Mutating a minibinder against a NUDIX hydrolase

The surface this binder covers on its target, a NUDIX hydrolase, combines nonpolar side chains from strands and helices with loops bearing tryptophan, histidine and charged residues. The binder has 71 residues and reaches this surface through three helices. Every structure and binding verdict here comes from computation, with no experimental measurement behind it.

Target sequence: MLARGPWEPGDVRATWRDEHFDAPADKSEAADAAIKALKDRGSPSHDGVAARLVTFEQDDGRLHVELQPLRWALRLVEGDASESVAALCVTRDAEGRWLAGRRAPWLSSWAGRWALGAGGAVDPFENPIDTLARELREEWSVEPERLRGEALVRLPHRMIMFVGQAWLAPGAEVVPDDEHDAYAWWPADIADWPGEADDVLRHMASLLA

Starting binder: NKEDYLYEMMDEIFDEFIKIKLNPSGDKDKKAQEKIFKRFQKLLDEVEEDDDDDDYEFVAIFSYAFLLAFL

Here is the predicted structure of the unmutated complex.
Amino acid sequence: MLARGPWEPGDVRATWRDEHFDAPADKSEAADAAIKALKDRGSPSHDGVAARLVTFEQDDGRLHVELQPLRWALRLVEGDASESVAALCVTRDAEGRWLAGRRAPWLSSWAGRWALGAGGAVDPFENPIDTLARELREEWSVEPERLRGEALVRLPHRMIMFVGQAWLAPGAEVVPDDEHDAYAWWPADIADWPGEADDVLRHMASLLA
Amino acid sequence: NKEDYLYEMMDEIFDEFIKIKLNPSGDKDKKAQEKIFKRFQKLLDEVEEDDDDDDYEFVAIFSYAFLLAFL
């Protein structure tokens, strides 16, 4: 755990370095090999720019992150994603139900597994709180009525995750992207969730509820 | 210590998943992913038995979320 919220959107500040992260030559070569492997198998690949966490500071209910552009493909380097930043937006409706999406069967990883909400890499020069809204819009065709930052977490392999929640307006309807083949609104009470909900998702919701 | 054990186990799981993603073997990939899921489930059960440390639970849960959605 690097920092624990809650944070309102105005209490999450991001500043950016202009200089791209200069990875060691062996890490850059590993990233090149990983991208080549994905391309050779015809898998989706992203050889673009994402965010690196340089430093953070928490001050009485406010979070400041200093971010830097870095190559997205470094997250594919074994043991060293170089503090690459992703954001997870756990999404609720106005009644506190949980948006669950089932991964489409054609996906190369975790096909048919359920996930909560939306998420993705933080874009260059983006505030992680804005990443929550952008990923929700891209994956579910909806705007949040309310956002809250919940945690900044260091994961294995030097990955960083900014975790937040979104609440939709009453009567809001979602439209899943092509990477989801089903969706559901799981009950606000986690005890009433269907059997297809993994125990990990139940624990995730319990930590955020 | 428990912290070093948890991070070592999660690092191994991340390494295995990256190898599967970069070196696909068709139907074997589904079985390998299921083994990874079972290892995460077992690891989470071990973290739950320690009822006074939310930080390790956050790391385990959001490591799973990252593997599920972001690789």

Each candidate is made from, and compared with, the incumbent, meaning the best design so far. Mutations are always in the binder.

1. Gln33Met with Leu67Ile appears detrimental to predicted binding. In the binder's second helix, Gln33 hydrogen-bonds to the backbone of target Ser108 and Trp110, which methionine's side chain cannot replicate. In the third helix, Ile67 touches target Trp110 but lacks the backbone hydrogen bond that Leu67 makes to it. Lost polar anchoring is a plausible cause, though neither mutation is tested alone. The starting design remains the incumbent.

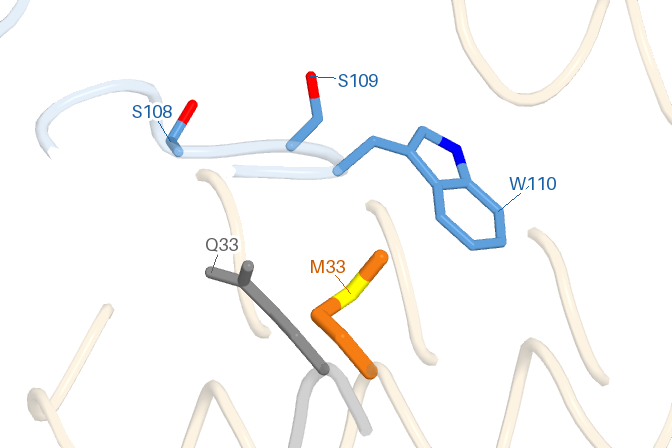
Gln33Met beside target Ser108, Ser109 and Trp110, with the old side chain gray, the new one orange and target residues blue. Throughout, dashed lines are the polar contacts of just the one model drawn; a bond that most other predictions lack is treated as absent in the text.

2. Upon Ile18Glu, the complex is predicted to form less readily. Ile18, in the first helix, rests against target His157. Glutamate hydrogen-bonds to that histidine and to the backbone of target Gly79, but it also lies against the like-charged target Glu78, and binder Lys19 loses its salt bridge to that residue. The new bonds probably fail to repay the cost of crowding acids together, and the mutation is dropped.

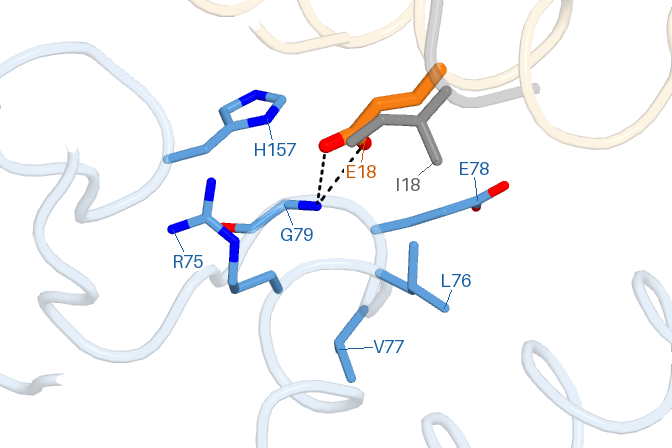
Ile18Glu with target residues Arg75 through Gly79 and His157.

3. From what the model says, Phe14Met with Phe70Tyr likely diminishes binding. Met14 keeps the first helix in contact with target Pro156 and His157. Phe70, near the binder's C-terminus, occupies a pocket of target Ala86, Ala87, Leu88, Gly119, Gly120 and Met161, whereas Tyr70 finds no stable contact. The added hydroxyl may suit that largely nonpolar site poorly, but Met14 could share the blame. Neither is kept.

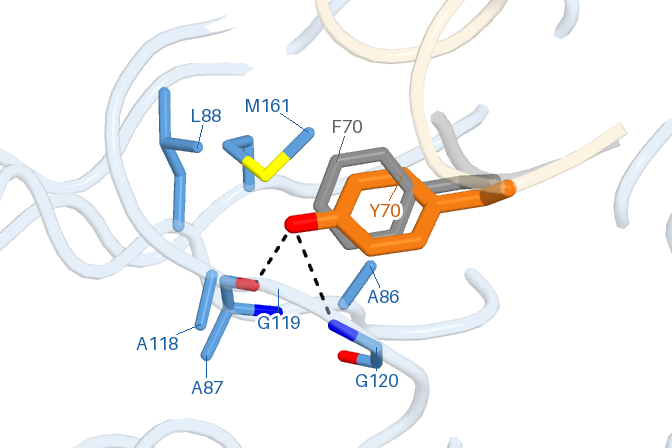
Phe70Tyr with target Ala86, Ala87, Leu88, Ala118, Gly119, Gly120 and Met161.

4. Leu22Glu with Phe70Leu appears detrimental in the prediction. Leu22, late in the first helix, meets target Ala34 and Leu38; glutamate gives up that nonpolar patch and makes only a backbone hydrogen bond to target Arg41. Leu70 gains a backbone bond to target Arg75 but covers less of the pocket, missing target Ala87, Leu88 and Met161. Either loss of packing could explain the result, and the incumbent stays.

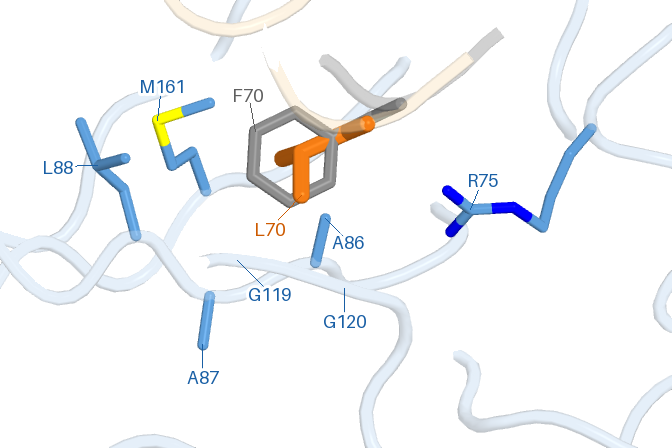
Phe70Leu with target Arg75, Ala86, Ala87, Leu88, Gly119, Gly120 and Met161.

5. With Asp55Glu and Leu67Met, the modelled complex forms about as readily. Position 55, early in the third helix, loses its contact with target Met1. Met67 keeps the backbone hydrogen bond to target Trp110 and also leans against that residue. These small changes may be unimportant or may cancel, and the pair is not adopted.

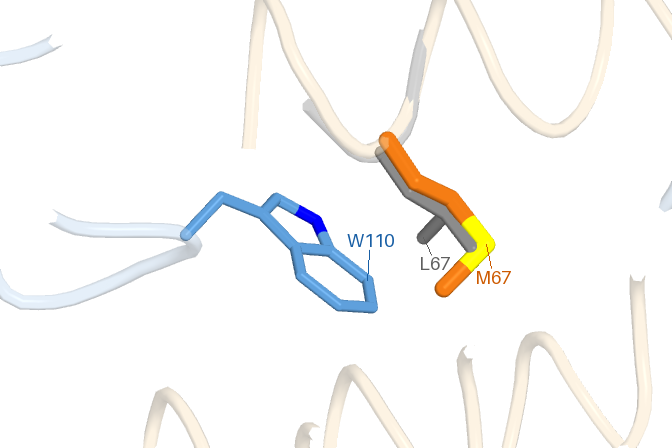
Leu67Met next to target Trp110.

6. The model suggests that Ile61Leu likely has no effect on binding. Ile61, in the third helix, lies against His203, Met204 and Leu207 of a target helix. Leucine keeps these and adds target Val200, while binder Glu34 loses its salt bridge to target Arg113. The site seems to accept either shape of aliphatic side chain, and Ile61 stays.

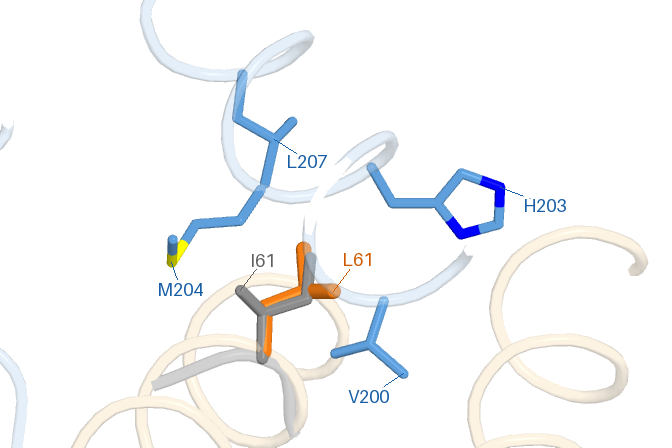
Ile61Leu against target Val200, His203, Met204 and Leu207.

7. Glu48Asp appears inconsequential for predicted binding. Glu48, in the second helix, hydrogen-bonds to target His203, which the shorter aspartate only grazes. The bond is apparently worth little, as is common where water competes for the same groups. The incumbent is unchanged.

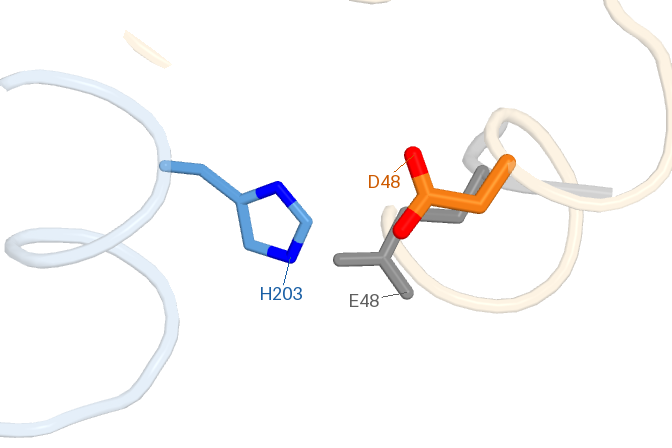
Glu48Asp near target His203.

8. Upon Lys21Gln with Phe37Leu, the complex is expected to form less readily. Gln21 keeps the first helix's backbone hydrogen bond to target Arg41 and adds a bond to the backbone of target Ser108. In the second helix, Leu37 still meets target Trp110 and Arg113 but no longer reaches Asp198. The binder also shifts, losing hydrogen bonds to target His157 and His203. The setback cannot be assigned to either mutation, and both are discarded.

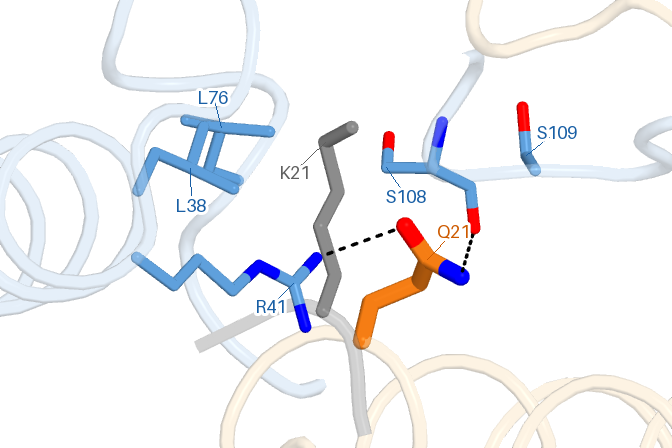
Lys21Gln with target Leu38, Arg41, Leu76, Ser108 and Ser109.

9. According to the model, Phe58Trp likely enhances binding. Phe58, in the third helix, touches target Met1, Arg4 and Leu207. Tryptophan preserves these contacts and extends to target Ala151 and Leu208. Its larger ring probably fills nonpolar space that phenylalanine leaves open, and as the only mutation it can take the credit. This candidate becomes the incumbent.

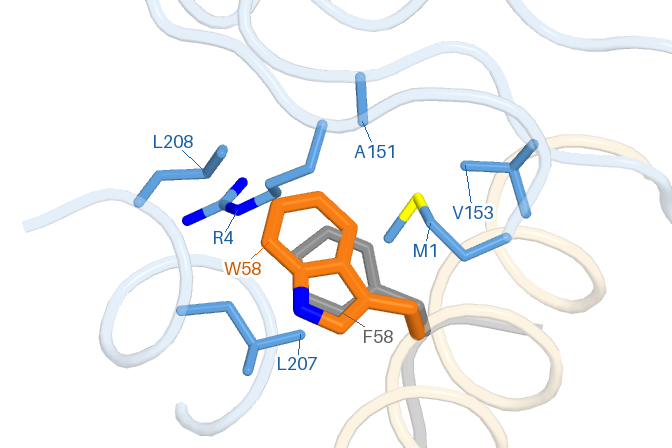
Phe58Trp among target Met1, Arg4, Ala151, Val153, Leu207 and Leu208.

10. Phe62Arg with Tyr64Gln appears severely detrimental to predicted binding. In the incumbent's third helix, Phe62 nestles among target Leu88, Met161, Val163, Met204 and Leu208, while Tyr64 hydrogen-bonds to target Asp198 and covers Val200. The candidate cannot be placed reliably on the target, so its contacts are unknown. Forcing a charge into so hydrophobic a pocket would be costly, although losing the tyrosine may also matter. Both mutations are rejected.

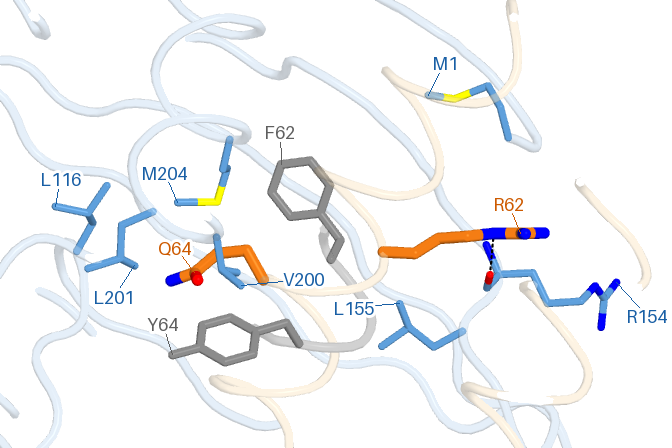
Phe62Arg and Tyr64Gln with target Met1, Leu116, Arg154, Leu155, Val200, Leu201 and Met204.

11. After Lys21Leu, the complex is predicted to form about as readily. Both residues hydrogen-bond to target Arg41 through the binder's backbone, which needs no particular side chain. That may be why removing the charge makes so little difference. Lys21 is retained.

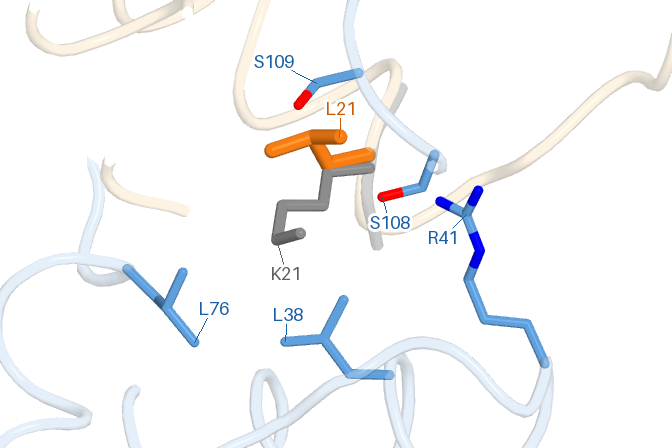
Lys21Leu with target Leu38, Arg41, Leu76, Ser108 and Ser109.

12. By the model's account, Phe37Leu with Phe70Trp likely leaves binding unchanged. Leu37 again keeps target Trp110 and Arg113 and loses Asp198. In this incumbent's structure, Phe70 sits outside its earlier pocket and only brushes target Trp72 and Arg75, so the pocket seems an uncertain anchor. Trp70 settles against target Leu76, and binder Tyr64 and Leu71 gain hydrogen bonds to target Arg113 and Arg75, respectively. Gains may offset losses, and the pair is not carried forward.

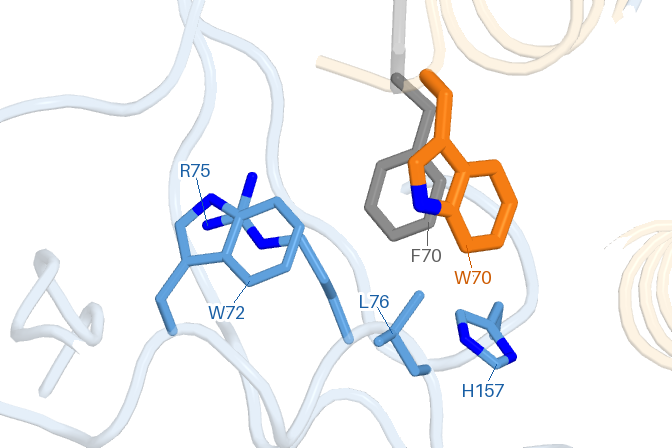
Phe70Trp near target Trp72, Arg75, Leu76 and His157.

13. Lys21Arg appears inconsequential for modelled binding. Arginine keeps the backbone bond to target Arg41, touches target Leu38 and hydrogen-bonds to target Ser108. However, it brings its positive charge close to that of Arg41, and binder Phe37 loses touch with target Trp110. As with leucine, the side chain here seems to make little net difference, so the incumbent stands.

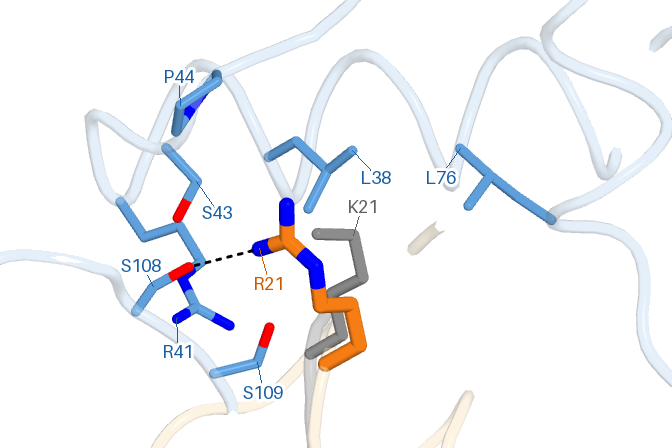
Lys21Arg with target Leu38, Arg41, Ser43, Pro44, Leu76, Ser108 and Ser109.

14. Upon Phe14Leu with Lys19Leu, the predicted complex forms less readily. Phe14 spans target Pro156 and His157, whereas leucine reaches only the proline. Lys19 lies against target Glu78, which leucine hardly contacts and cannot complement in charge. Both candidates lacking Phe14 fare worse, hinting that its ring matters, but each carries a second mutation. This pair is dropped.

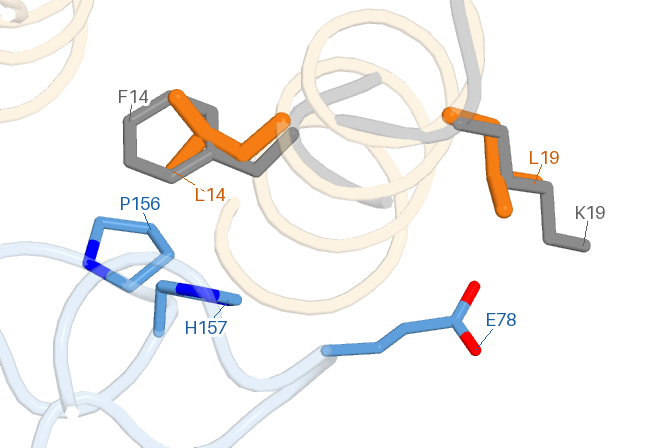
Phe14Leu and Lys19Leu with target Glu78, Pro156 and His157.

15. From what the model says, Leu22Phe likely diminishes binding. Phenylalanine keeps target Ala34 and Leu38 and adds Ala37 and Leu76. Elsewhere, binder Pro24 loses its packing against target Arg41, and binder Gln33 its packing against target Trp110. The bulkier ring may displace its neighbours, showing how local gains can mislead. Leu22 stays.

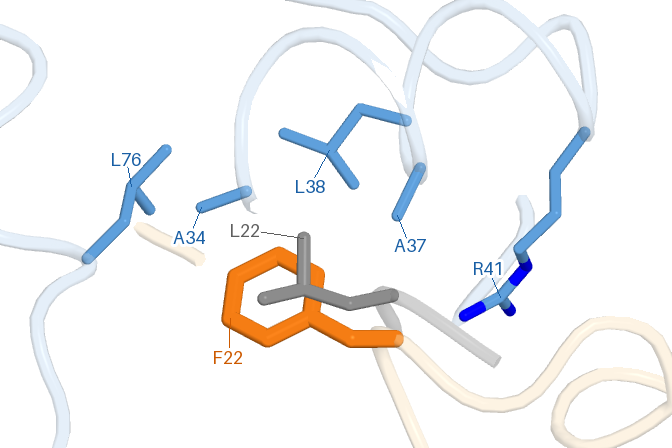
Leu22Phe with target Ala34, Ala37, Leu38, Arg41 and Leu76.

16. Leu68Ile with Ala69Lys appears beneficial to predicted binding. Near the end of the third helix, Ile68 keeps the backbone hydrogen bond to target Arg103 and the contact with target Trp110, while losing target Ala115. Ala69 has no lasting contact, but lysine reaches along target Ala118 to form a salt bridge with target Glu139. That charge pair is an attractive explanation, though neither mutation is isolated. Both join Trp58 in the new incumbent.

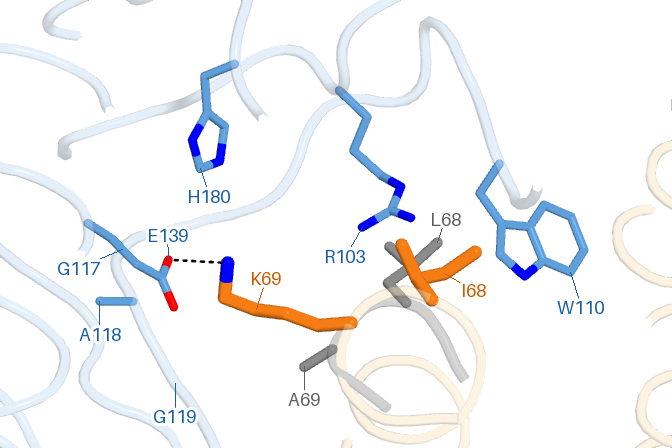
Leu68Ile and Ala69Lys with target Arg103, Trp110, Gly117, Ala118, Gly119, Glu139 and His180.

17. With Tyr7Glu and Gln33Lys, the complex is expected to form less readily. Tyr7, early in the first helix, hydrogen-bonds to the backbone of target Arg154 and lies over target Leu155 and Pro156; glutamate holds none of these. Lys33 still bonds to the backbone of target Ser108 and touches Trp110, but loses the bond to the latter's backbone. Either loss could contribute, and neither mutation is kept.

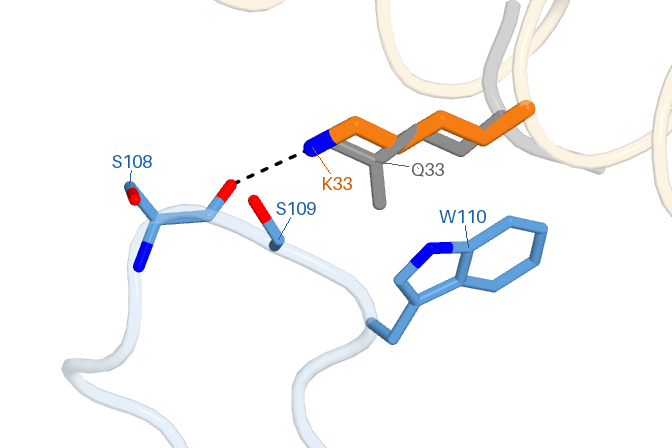
Gln33Lys beside target Ser108, Ser109 and Trp110.

18. The model indicates that Val59Ile likely has no effect on binding. Val59, in the third helix, rests on target Pro156, while isoleucine only skims the stretch from target Val153 to Pro156. The extra carbon seems to find no useful space to fill, and the incumbent holds.

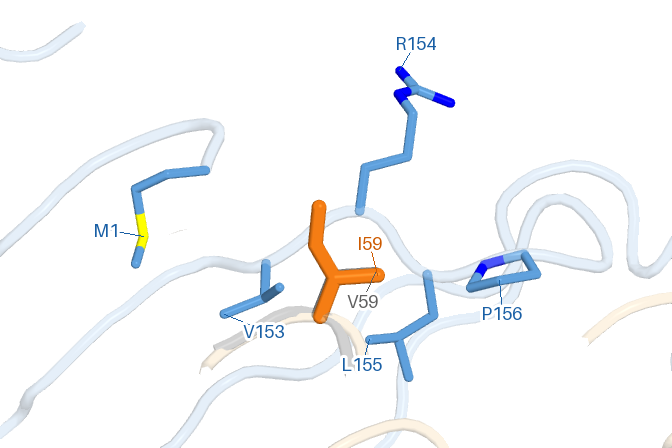
Val59Ile with target Met1, Val153, Arg154, Leu155 and Pro156.

The best design overall carries Phe58Trp, Leu68Ile and Ala69Lys. Its predicted binding is far better than that of the starting design, and its interface is modelled with confidence.

Final binder: NKEDYLYEMMDEIFDEFIKIKLNPSGDKDKKAQEKIFKRFQKLLDEVEEDDDDDDYEWVAIFSYAFLIKFL

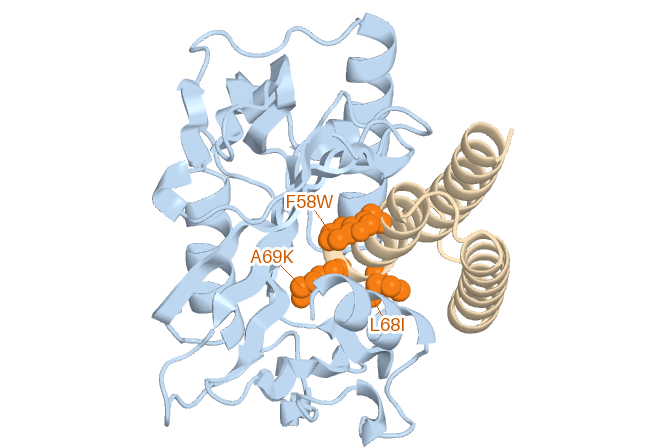
The whole final complex, with the target pale blue, the binder pale orange and side chains that differ from the start as orange spheres.

For this target, the predictions favor a third helix with large nonpolar side chains: Trp58 reaching target Ala151 and Leu208, Phe62 in the neighbouring hydrophobic pocket, and isoleucine or leucine at 61. Tyr64 adds a hydrogen bond to target Asp198, and Ile68 with Lys69 is favored as a pair, placing a positive charge at target Glu139. Phe70 occupies its pocket in the final model, though not in every model.

On the other helices, the predictions favor keeping aromatic Tyr7 and Phe14 over target Pro156, nonpolar Ile18, medium-sized Leu22, and the amide of Gln33 at the backbone of target Ser108 and Trp110. The evidence for positions 7, 14, 33, 62, 64 and 70 comes only from paired mutations. Positions 21, 48 and 59 tolerate the single changes tried. The things to avoid are an acid at 18 beside target Glu78, extra bulk at 22 and, probably, charge in the pocket around 62. New contacts seem to help only when they fit without costing the interface its existing ones.